# Nanobody edits against the human parechovirus 2 peptidase C3 domain

The target is the peptidase C3 domain of the human parechovirus 2 genome polyprotein.

Target sequence: APYDGQLEHIISQMAYITGSTTGHITHCAGYQHDEIILHGHSIKYLEQEEELTLHYKNKVFPIEQPSVTQVTLGGKPMDLAIVKCKLPFRFKKNSKYYTNKIGTESMLIWMTEQGIITKEVQRVHHSGGIKTREGTESTKTISYTVKSCKGMCGGLLISKVEGNFKILGMHIAGNGEMGVAIPFNFLKNDM

Starting nanobody (VHH), numbered sequentially rather than by an antibody scheme: QVQLVESGGGLVQPGGSLRLSCAASGFDFSKRHMIWVRQAPGKGPEWIAYILHDGSVNRDDSTKGRFTISRDNAKNTLYLQMTSLKPEDTALYYCARPRAWAPGFAYRGPGTQVTVSS

This is the structural model for those sequences.
């Protein structure tokens, strides 16, 4: 198995939401308890769906009347949303795995129909805000060099810090050889 | 007009079996995910089984394999096969279409009563 179980704490929080009207797919991660984190710009697409299904650990759950909080930092957008919904299970408090430290090895990890894929990224650095033509806005980002692959949006940017993989943030887009993620570390509740 | 009508409930002894049916009309059943929900007296609704339009279901559930949800899209019918019934399974059972952004169970049937007692 790739990485000999070093990624299990990352993989165990990864999920996705499908919409019944258009077949839309949004990748997400368990945040804590009954809360899921995903990109803020994805909410408009989920709102167009009559039915939403959470896919988690090869099980399916209906999402009904979720509570959506668009995330800000100092009153400014971060292109993240927290979705709270009734689930028959609770996520662990995954913010303990968040970091701003860029470690010795960084990669994207994301889910496909064929399984979990990882791809090493280079030149990872903290960067300023973005505002795209499509209206995506975040006051802080993380930038890196990566060859874009279909389906990476919503994947997790991770980095090996002191021997353990930690989460830097969630990938939103790339433009060929550059990728951009929204950082997670400011969401730590223990601090 | 969306209609969901449940049948197959009744009085059964502990350890017994029942097969509930839900007849659907007024919408394209073959394109919709469906749920079975139960509500015991004095308790809130409890989702007990969820099935996608293509028949996909969870393999493990809270009933430890005693209840099996299935569907026949050609007959517009949803099923719940119940086995090894226990007194705590006594409830009103109804089928519903889940809805993400609307209040409550907007498309549900009136339910069928299941009573498990000796």

All structures and binding effects here are computed rather than measured, and they may be mistaken.

## P98K

The CDR3 edit P98K is predicted to be very harmful compared with the starting design, which serves as the first baseline. Binder Pro98 rests against target Glu64, but with lysine there the nanobody has no reliably modelled position on the target. A positive charge near this glutamate is not enough in itself, and losing proline's rigidity may unsettle the loop.

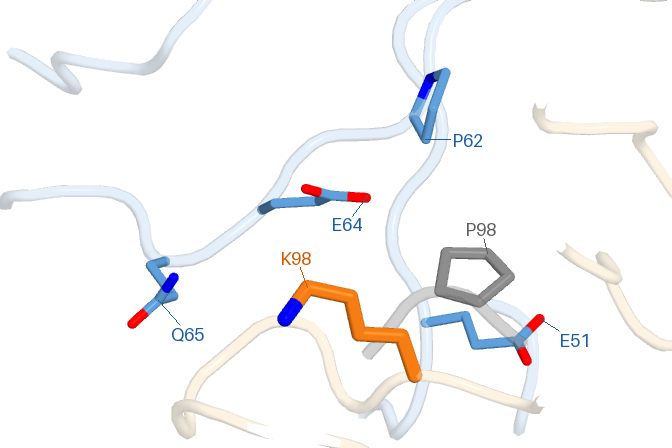
P98K beside target Pro62, Glu64 and Gln65, with the old side chain in gray, the new one in orange and target residues in blue. Only one of the repeated predictions is pictured each time, with dashes for its possible hydrogen bonds; the text follows the consensus of the predictions, so the two can differ.

## Y50F

In CDR2, Y50F is predicted to be neutral, and the baseline keeps its tyrosine. Binder Tyr50 lies across target Thr53, Val60, Phe61 and Pro62, all in strands, and hydrogen bonds to Thr53. Phenylalanine gives up that bond but preserves the packing, which suggests that the ring matters more than the hydroxyl.

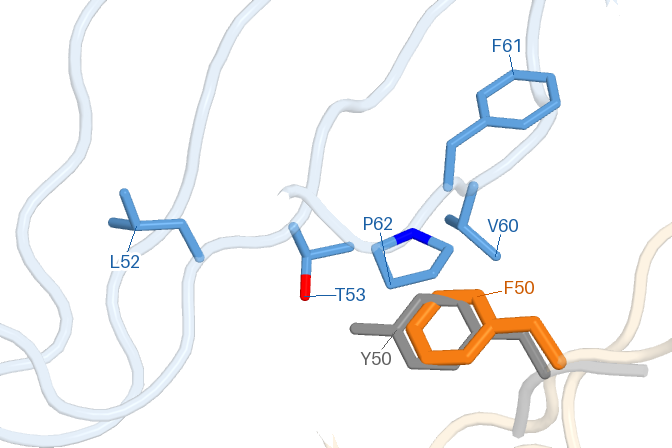
Y50F with target Thr53, Val60, Phe61 and Pro62.

## A100L

The CDR3 mutant A100L is expected to be a much weaker binder. The backbone of binder Ala100 hydrogen bonds to the backbones of target Glu50 and Gln65, and the residue sits against target Leu52. Leucine leaves no dependable model of the complex. Where main chains approach this closely, there is probably little room for a larger side chain.

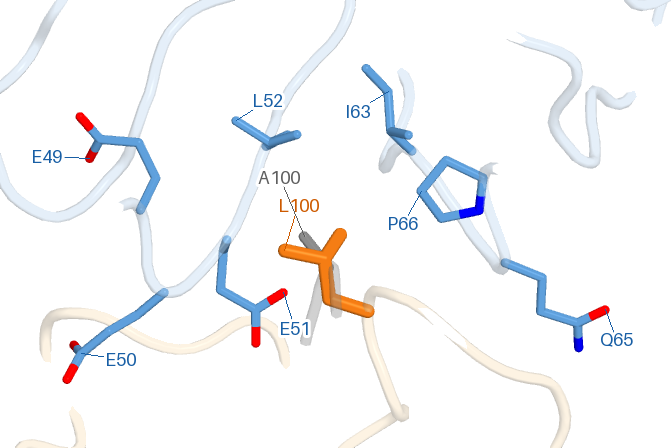
A100L among target Glu50, Leu52 and Gln65.

## I35V

I35V, in CDR1, is predicted to be harmful, though with some doubt, and is not kept. Binder Ile35 only grazes target Pro62 and Glu64, and the shorter valine makes no lasting contact. Binder Pro98 also loses its contact with Glu64, while binder Trp101 gains a hydrogen bond to the target Glu49 backbone. Isoleucine's extra carbon may help fill this part of the interface.

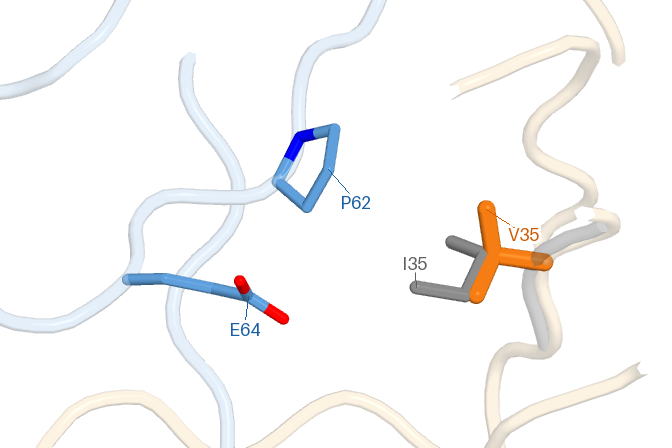
I35V near target Pro62 and Glu64.

## P98R

Arginine at CDR3 position 98, the P98R edit, is predicted to be strongly deleterious. The baseline has proline against target Glu64, whereas the mutant cannot be placed with confidence. As with lysine, a long, flexible, basic side chain appears to be a poor substitute when nothing else changes.

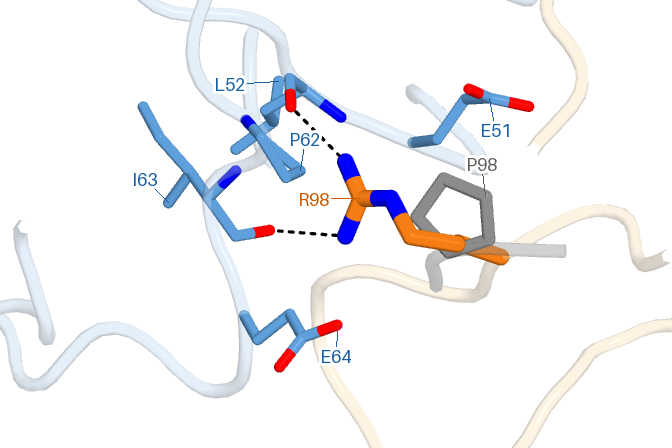
P98R with target Glu51, Pro62 and Glu64.

## L52W and G104A

Together, L52W in CDR2 and G104A in CDR3 are predicted to be very harmful. In the baseline, binder Leu52 touches target Val60, and the backbone of binder Gly104 hydrogen bonds to target Gln65. No trustworthy arrangement emerges for the mutant. Tryptophan could be too bulky, or alanine could restrict a bend that glycine allows, but the two effects cannot be separated.

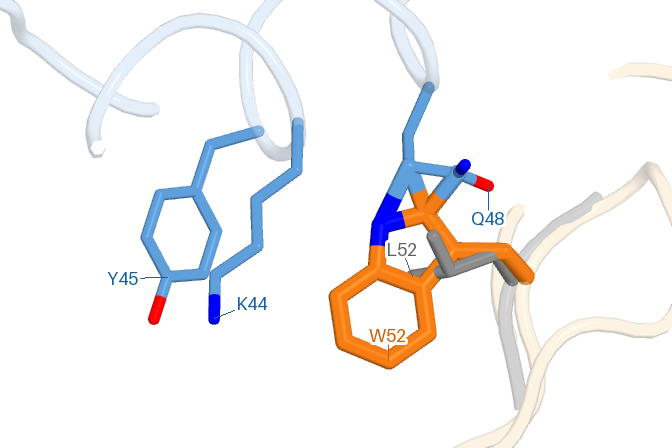
L52W near target Lys44, Tyr45 and Gln48, with the old binder laid onto the new pose.

## R99N and W101R

The CDR3 pair R99N and W101R is predicted to be harmless but no improvement, so the baseline stands. Binder Trp101 nestles among target Leu46, Glu47, Leu52, Pro66 and Val68 and hydrogen bonds to the backbone of Leu46, in a helix. Arginine loses the packing but keeps that bond and adds another to the target Glu49 backbone.

Binder Asn99 meanwhile touches and hydrogen bonds to target Glu50, which Arg99 only brushes. The new polar contacts may offset the loss of the large ring, although neither edit is tested alone.

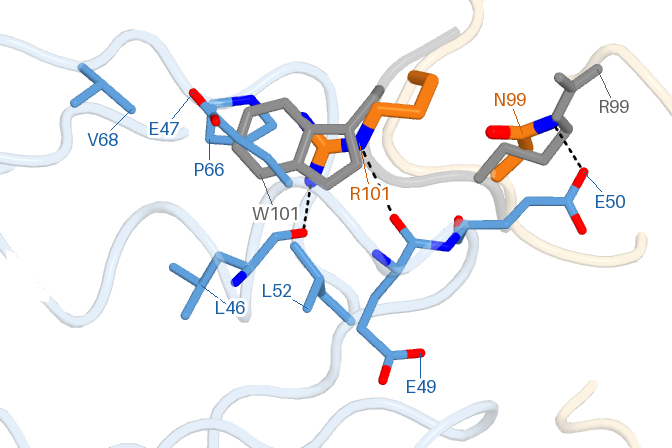
R99N and W101R with target Leu46, Glu49, Glu50 and Pro66.

## Y50M

With Y50M in CDR2, the nanobody is expected to be a far weaker binder. Tyrosine covers target Thr53 and the Val60 to Pro62 stretch, while methionine yields no convincing bound structure. Since phenylalanine is tolerated, this strand surface seems to need a broad, flat ring, which a flexible hydrophobic chain cannot imitate.

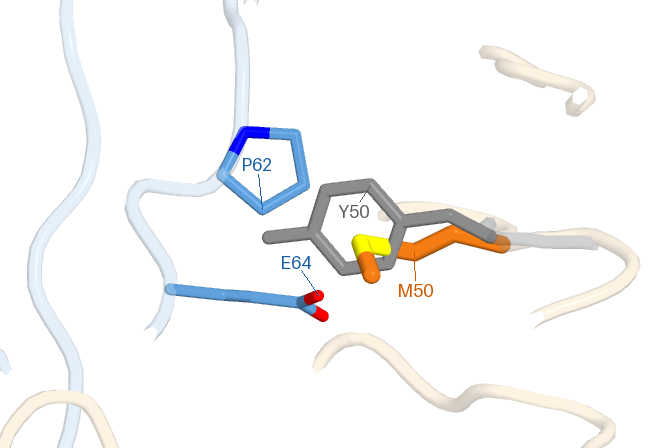
Y50M near target Pro62 and Glu64, with the old binder superimposed on the new pose.

## W101F and F105Y

Combining W101F and F105Y in CDR3 is predicted to be deleterious. Binder Phe101 touches the same target residues as tryptophan but lacks the ring NH that bonds to the Leu46 backbone. Binder Tyr105 contacts and hydrogen bonds to target Glu64, which Phe105 hardly reaches, and binder Asp60 gains a salt bridge to target Lys59. The lost backbone bond may outweigh these gains, though the pair does not isolate it.

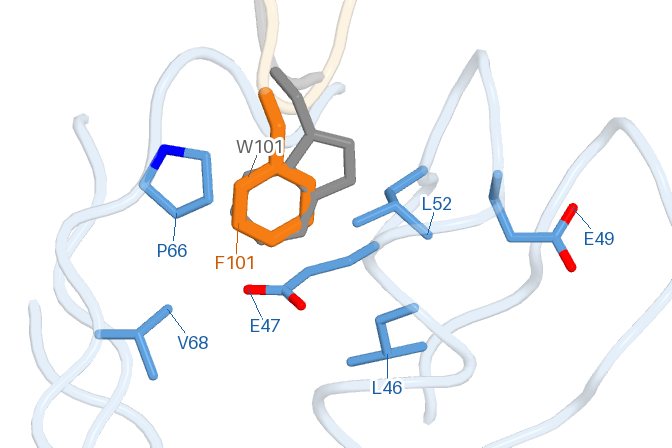
W101F among target Leu46, Glu47, Leu52, Pro66 and Val68.

## P98K and F105Y

Combining P98K and F105Y in CDR3 is predicted to be beneficial, and this mutant becomes the baseline. Binder Lys98 lies against target Glu64 as proline does, and the hydroxyl added at binder position 105 allows a hydrogen bond to the same glutamate. Binder Leu52 also picks up contact with target Thr53.

P98K alone is predicted to be very harmful, so Tyr105 changes how the lysine fares, perhaps by anchoring a loop that has lost its proline. Whether Lys98 adds anything is unknown, because F105Y is never tested alone.

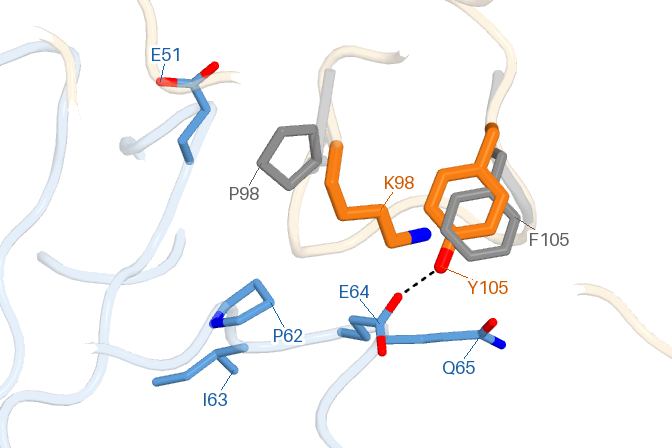
P98K and F105Y with target Pro62, Glu64 and Gln65.

## K98H and A100L

Against the new baseline, the CDR3 edits K98H and A100L are predicted to be highly deleterious. Before the change, binder Lys98 meets target Glu64, and binder Ala100 fits against target Glu51 and Leu52 while making its backbone bonds. Afterward, the binding mode is uncertain. A100L is already very harmful in the starting design's predictions and could explain this result, leaving histidine's role unclear.

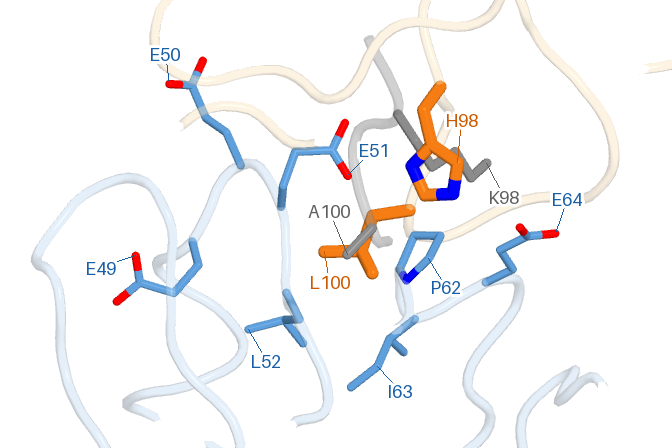
K98H and A100L with target Glu50, Glu51, Leu52 and Glu64.

## Y50V and K98H

The mutant carrying Y50V in CDR2 and K98H in CDR3 is expected to be a much weaker binder. It replaces both the ring over target Thr53, Val60, Phe61 and Pro62 and the lysine beside target Glu64, and no reliable complex results. A small, branched valine plausibly cannot cover the strand surface, but histidine may share the blame.

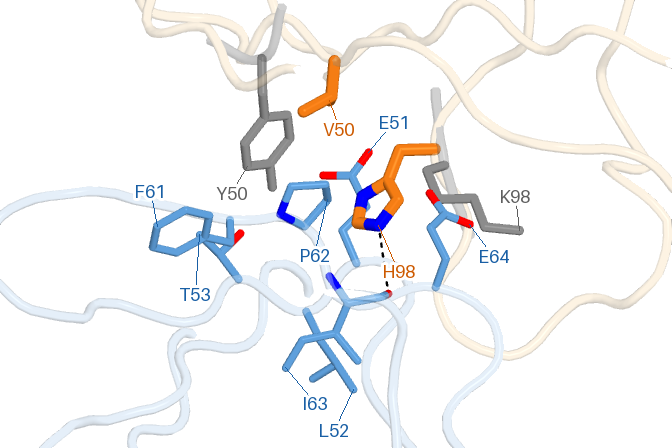
Y50V and K98H with target Thr53, Phe61, Pro62 and Glu64.

## L52T

The CDR2 edit L52T is predicted to be harmful. Binder Leu52 leans on target Thr53 in this baseline, whereas threonine only skims Thr53 and Val60. New contacts from binder Ser56 to target Val60 and from binder Pro103 to target Gln65 do not make up the difference. The shorter, more polar side chain probably covers the strands less well.

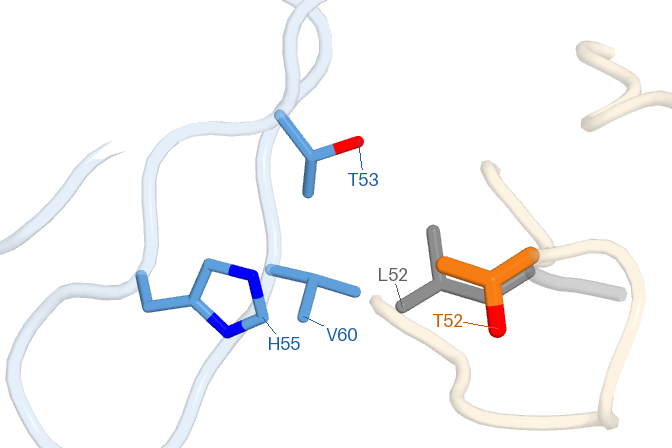
L52T beside target Thr53, His55 and Val60.

## S56K

S56K, also in CDR2, is predicted to be helpful and joins the baseline. Binder Ser56 has no persistent contact with the target, while lysine reaches target Val60. No new salt bridge appears, so the gain may come from the hydrocarbon part of lysine lying against the nonpolar valine.

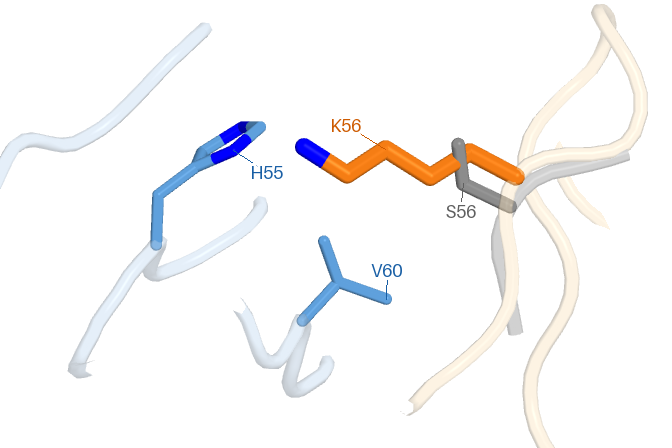
S56K beside target His55 and Val60.

## V57A

At the next CDR2 position, V57A is expected to give a stronger binder, and it is carried forward. Valine and alanine both make only glancing contact with target Val60, so the contacts do not explain the improvement.

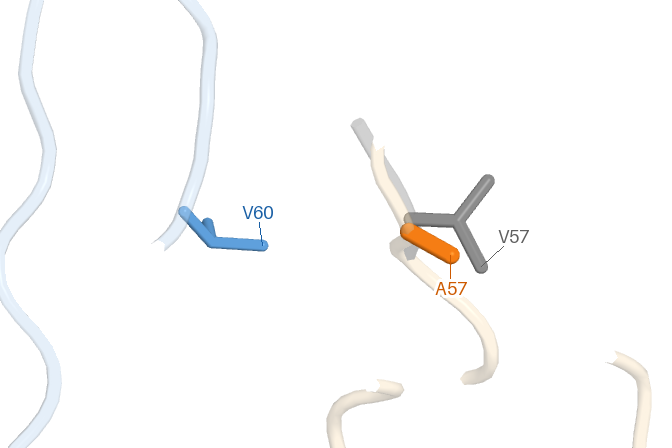
V57A near target Val60.

## W101H

In CDR3, W101H is predicted to be severely harmful. Binder Trp101 fills the largely nonpolar patch around target Leu46, Leu52, Pro66 and Val68 and bonds to the Leu46 backbone. The histidine mutant has no well-defined placement. Histidine can donate a hydrogen bond, but it may be too short to reach that backbone as tryptophan and arginine do, and it offers less nonpolar surface than tryptophan or phenylalanine.

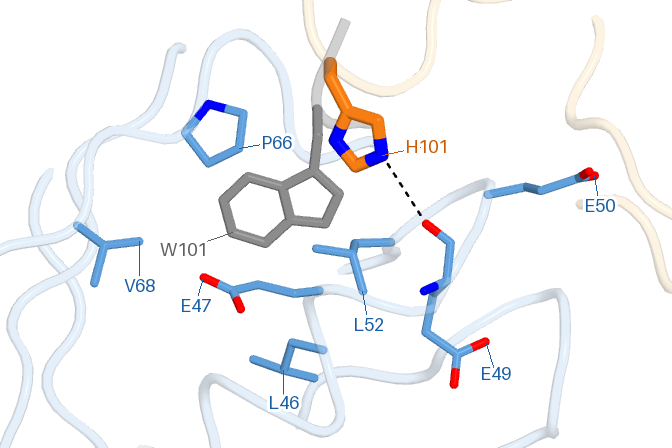
W101H among target Leu46, Leu52, Pro66 and Val68.

## A100N

A100N in CDR3 is predicted to be strongly deleterious. Asparagine retains alanine's backbone bond to target Glu50 and its contacts with target Glu51 and Leu52, but loses the backbone bond to target Gln65.

The effects spread: binder His33, Leu52 and Arg99 lose interactions with target Glu51, Thr53 and Glu50, respectively. New ones, including a hydrogen bond from binder Lys56 to the target Asn58 backbone, do not compensate. Taken with A100L, this suggests that extra bulk here disturbs the fit, whether polar or nonpolar.

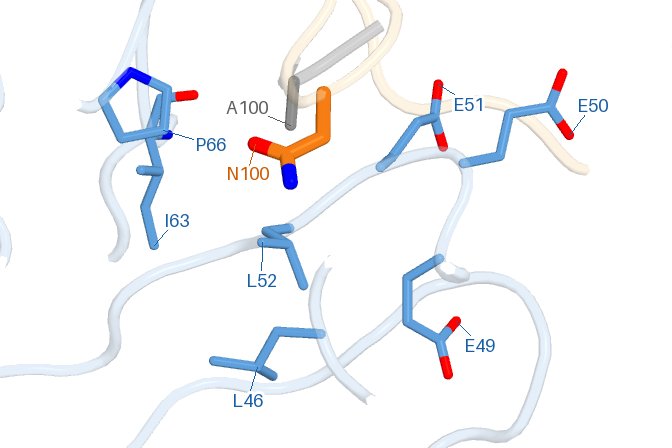
A100N among target Glu50, Glu51 and Leu52.

## A57V and Y105K

Pairing the CDR2 reversion A57V with Y105K in CDR3 is expected to give a far weaker binder. In the baseline, binder Ala57 scarcely meets target Val60, and binder Tyr105 hydrogen bonds to target Glu64. The mutant's contacts cannot be assigned with confidence. A57V undoes a predicted gain, and losing the tyrosine that seems to support binder Lys98 probably adds to the cost.

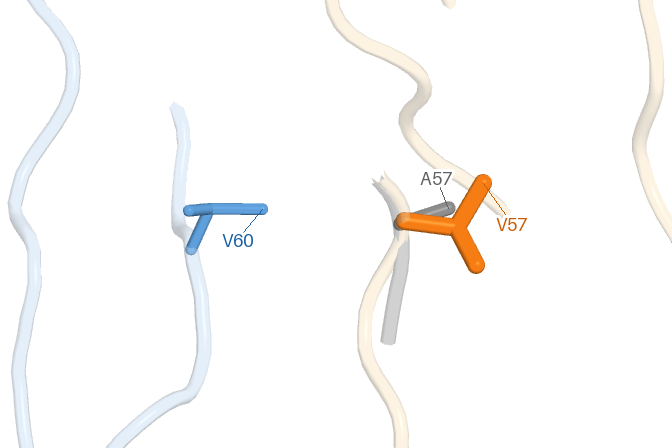
A57V near target Val60.

## R32Y

The CDR1 edit R32Y is predicted to be very harmful. Binder Arg32 forms a salt bridge with Glu50, in an acidic loop of the target, and the tyrosine mutant lacks a credible bound model. An uncharged ring cannot replace that ion pair, which points to a need for positive charge here.

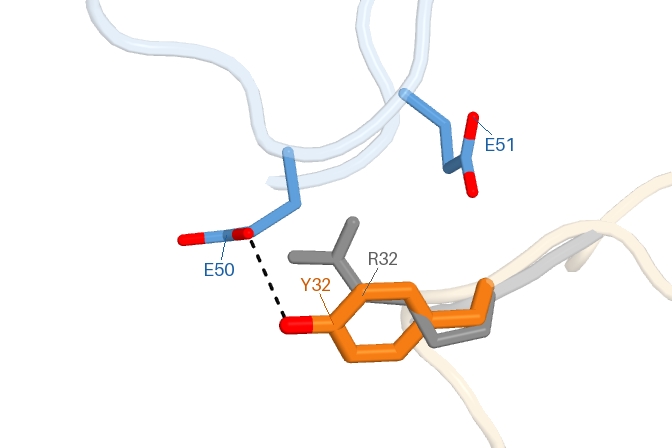
R32Y near target Glu50 and Glu51, with the old binder overlaid on the new pose.

## The resulting design

The best design overall carries S56K, V57A, P98K and F105Y. It is expected to be a much stronger binder than the starting nanobody, and its interface is modelled with confidence.

Final sequence: QVQLVESGGGLVQPGGSLRLSCAASGFDFSKRHMIWVRQAPGKGPEWIAYILHDGKANRDDSTKGRFTISRDNAKNTLYLQMTSLKPEDTALYYCARKRAWAPGYAYRGPGTQVTVSS

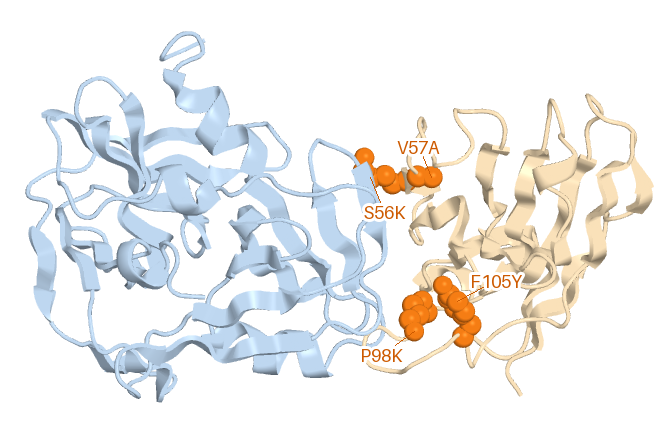
The whole final complex, with the target in pale blue, the binder in pale orange and the side chains that differ from the start as orange spheres.

## What this target wants from a binder

Around target Glu50, the predictions favor positive charge and close backbone contact. Binder Arg32 and Arg97 supply salt bridges, though only Arg32 is tested, and a small alanine at binder position 100 permits backbone bonds to target Glu50 and Gln65. Tryptophan suits binder position 101, where it both covers a nonpolar patch and bonds to the target Leu46 backbone. Arginine is tolerated there alongside Asn99.

On the target strands bearing Thr53 and Val60 to Pro62, the predictions favor an aromatic ring at binder position 50, leucine at 52, lysine at 56 and probably isoleucine at 35. Alanine is preferred to valine at 57 for no evident reason. Binder Trp47 and Asn58 also contact this surface but are not varied. At target Glu64, the favored partner is a hydrogen-bonding Tyr105 on the binder, paired with Lys98.

The predictions argue against enlarging binder Ala100, removing the ring at 50, shrinking Trp101 to histidine, giving up the Arg32 salt bridge, or placing a basic residue at 98 without Tyr105.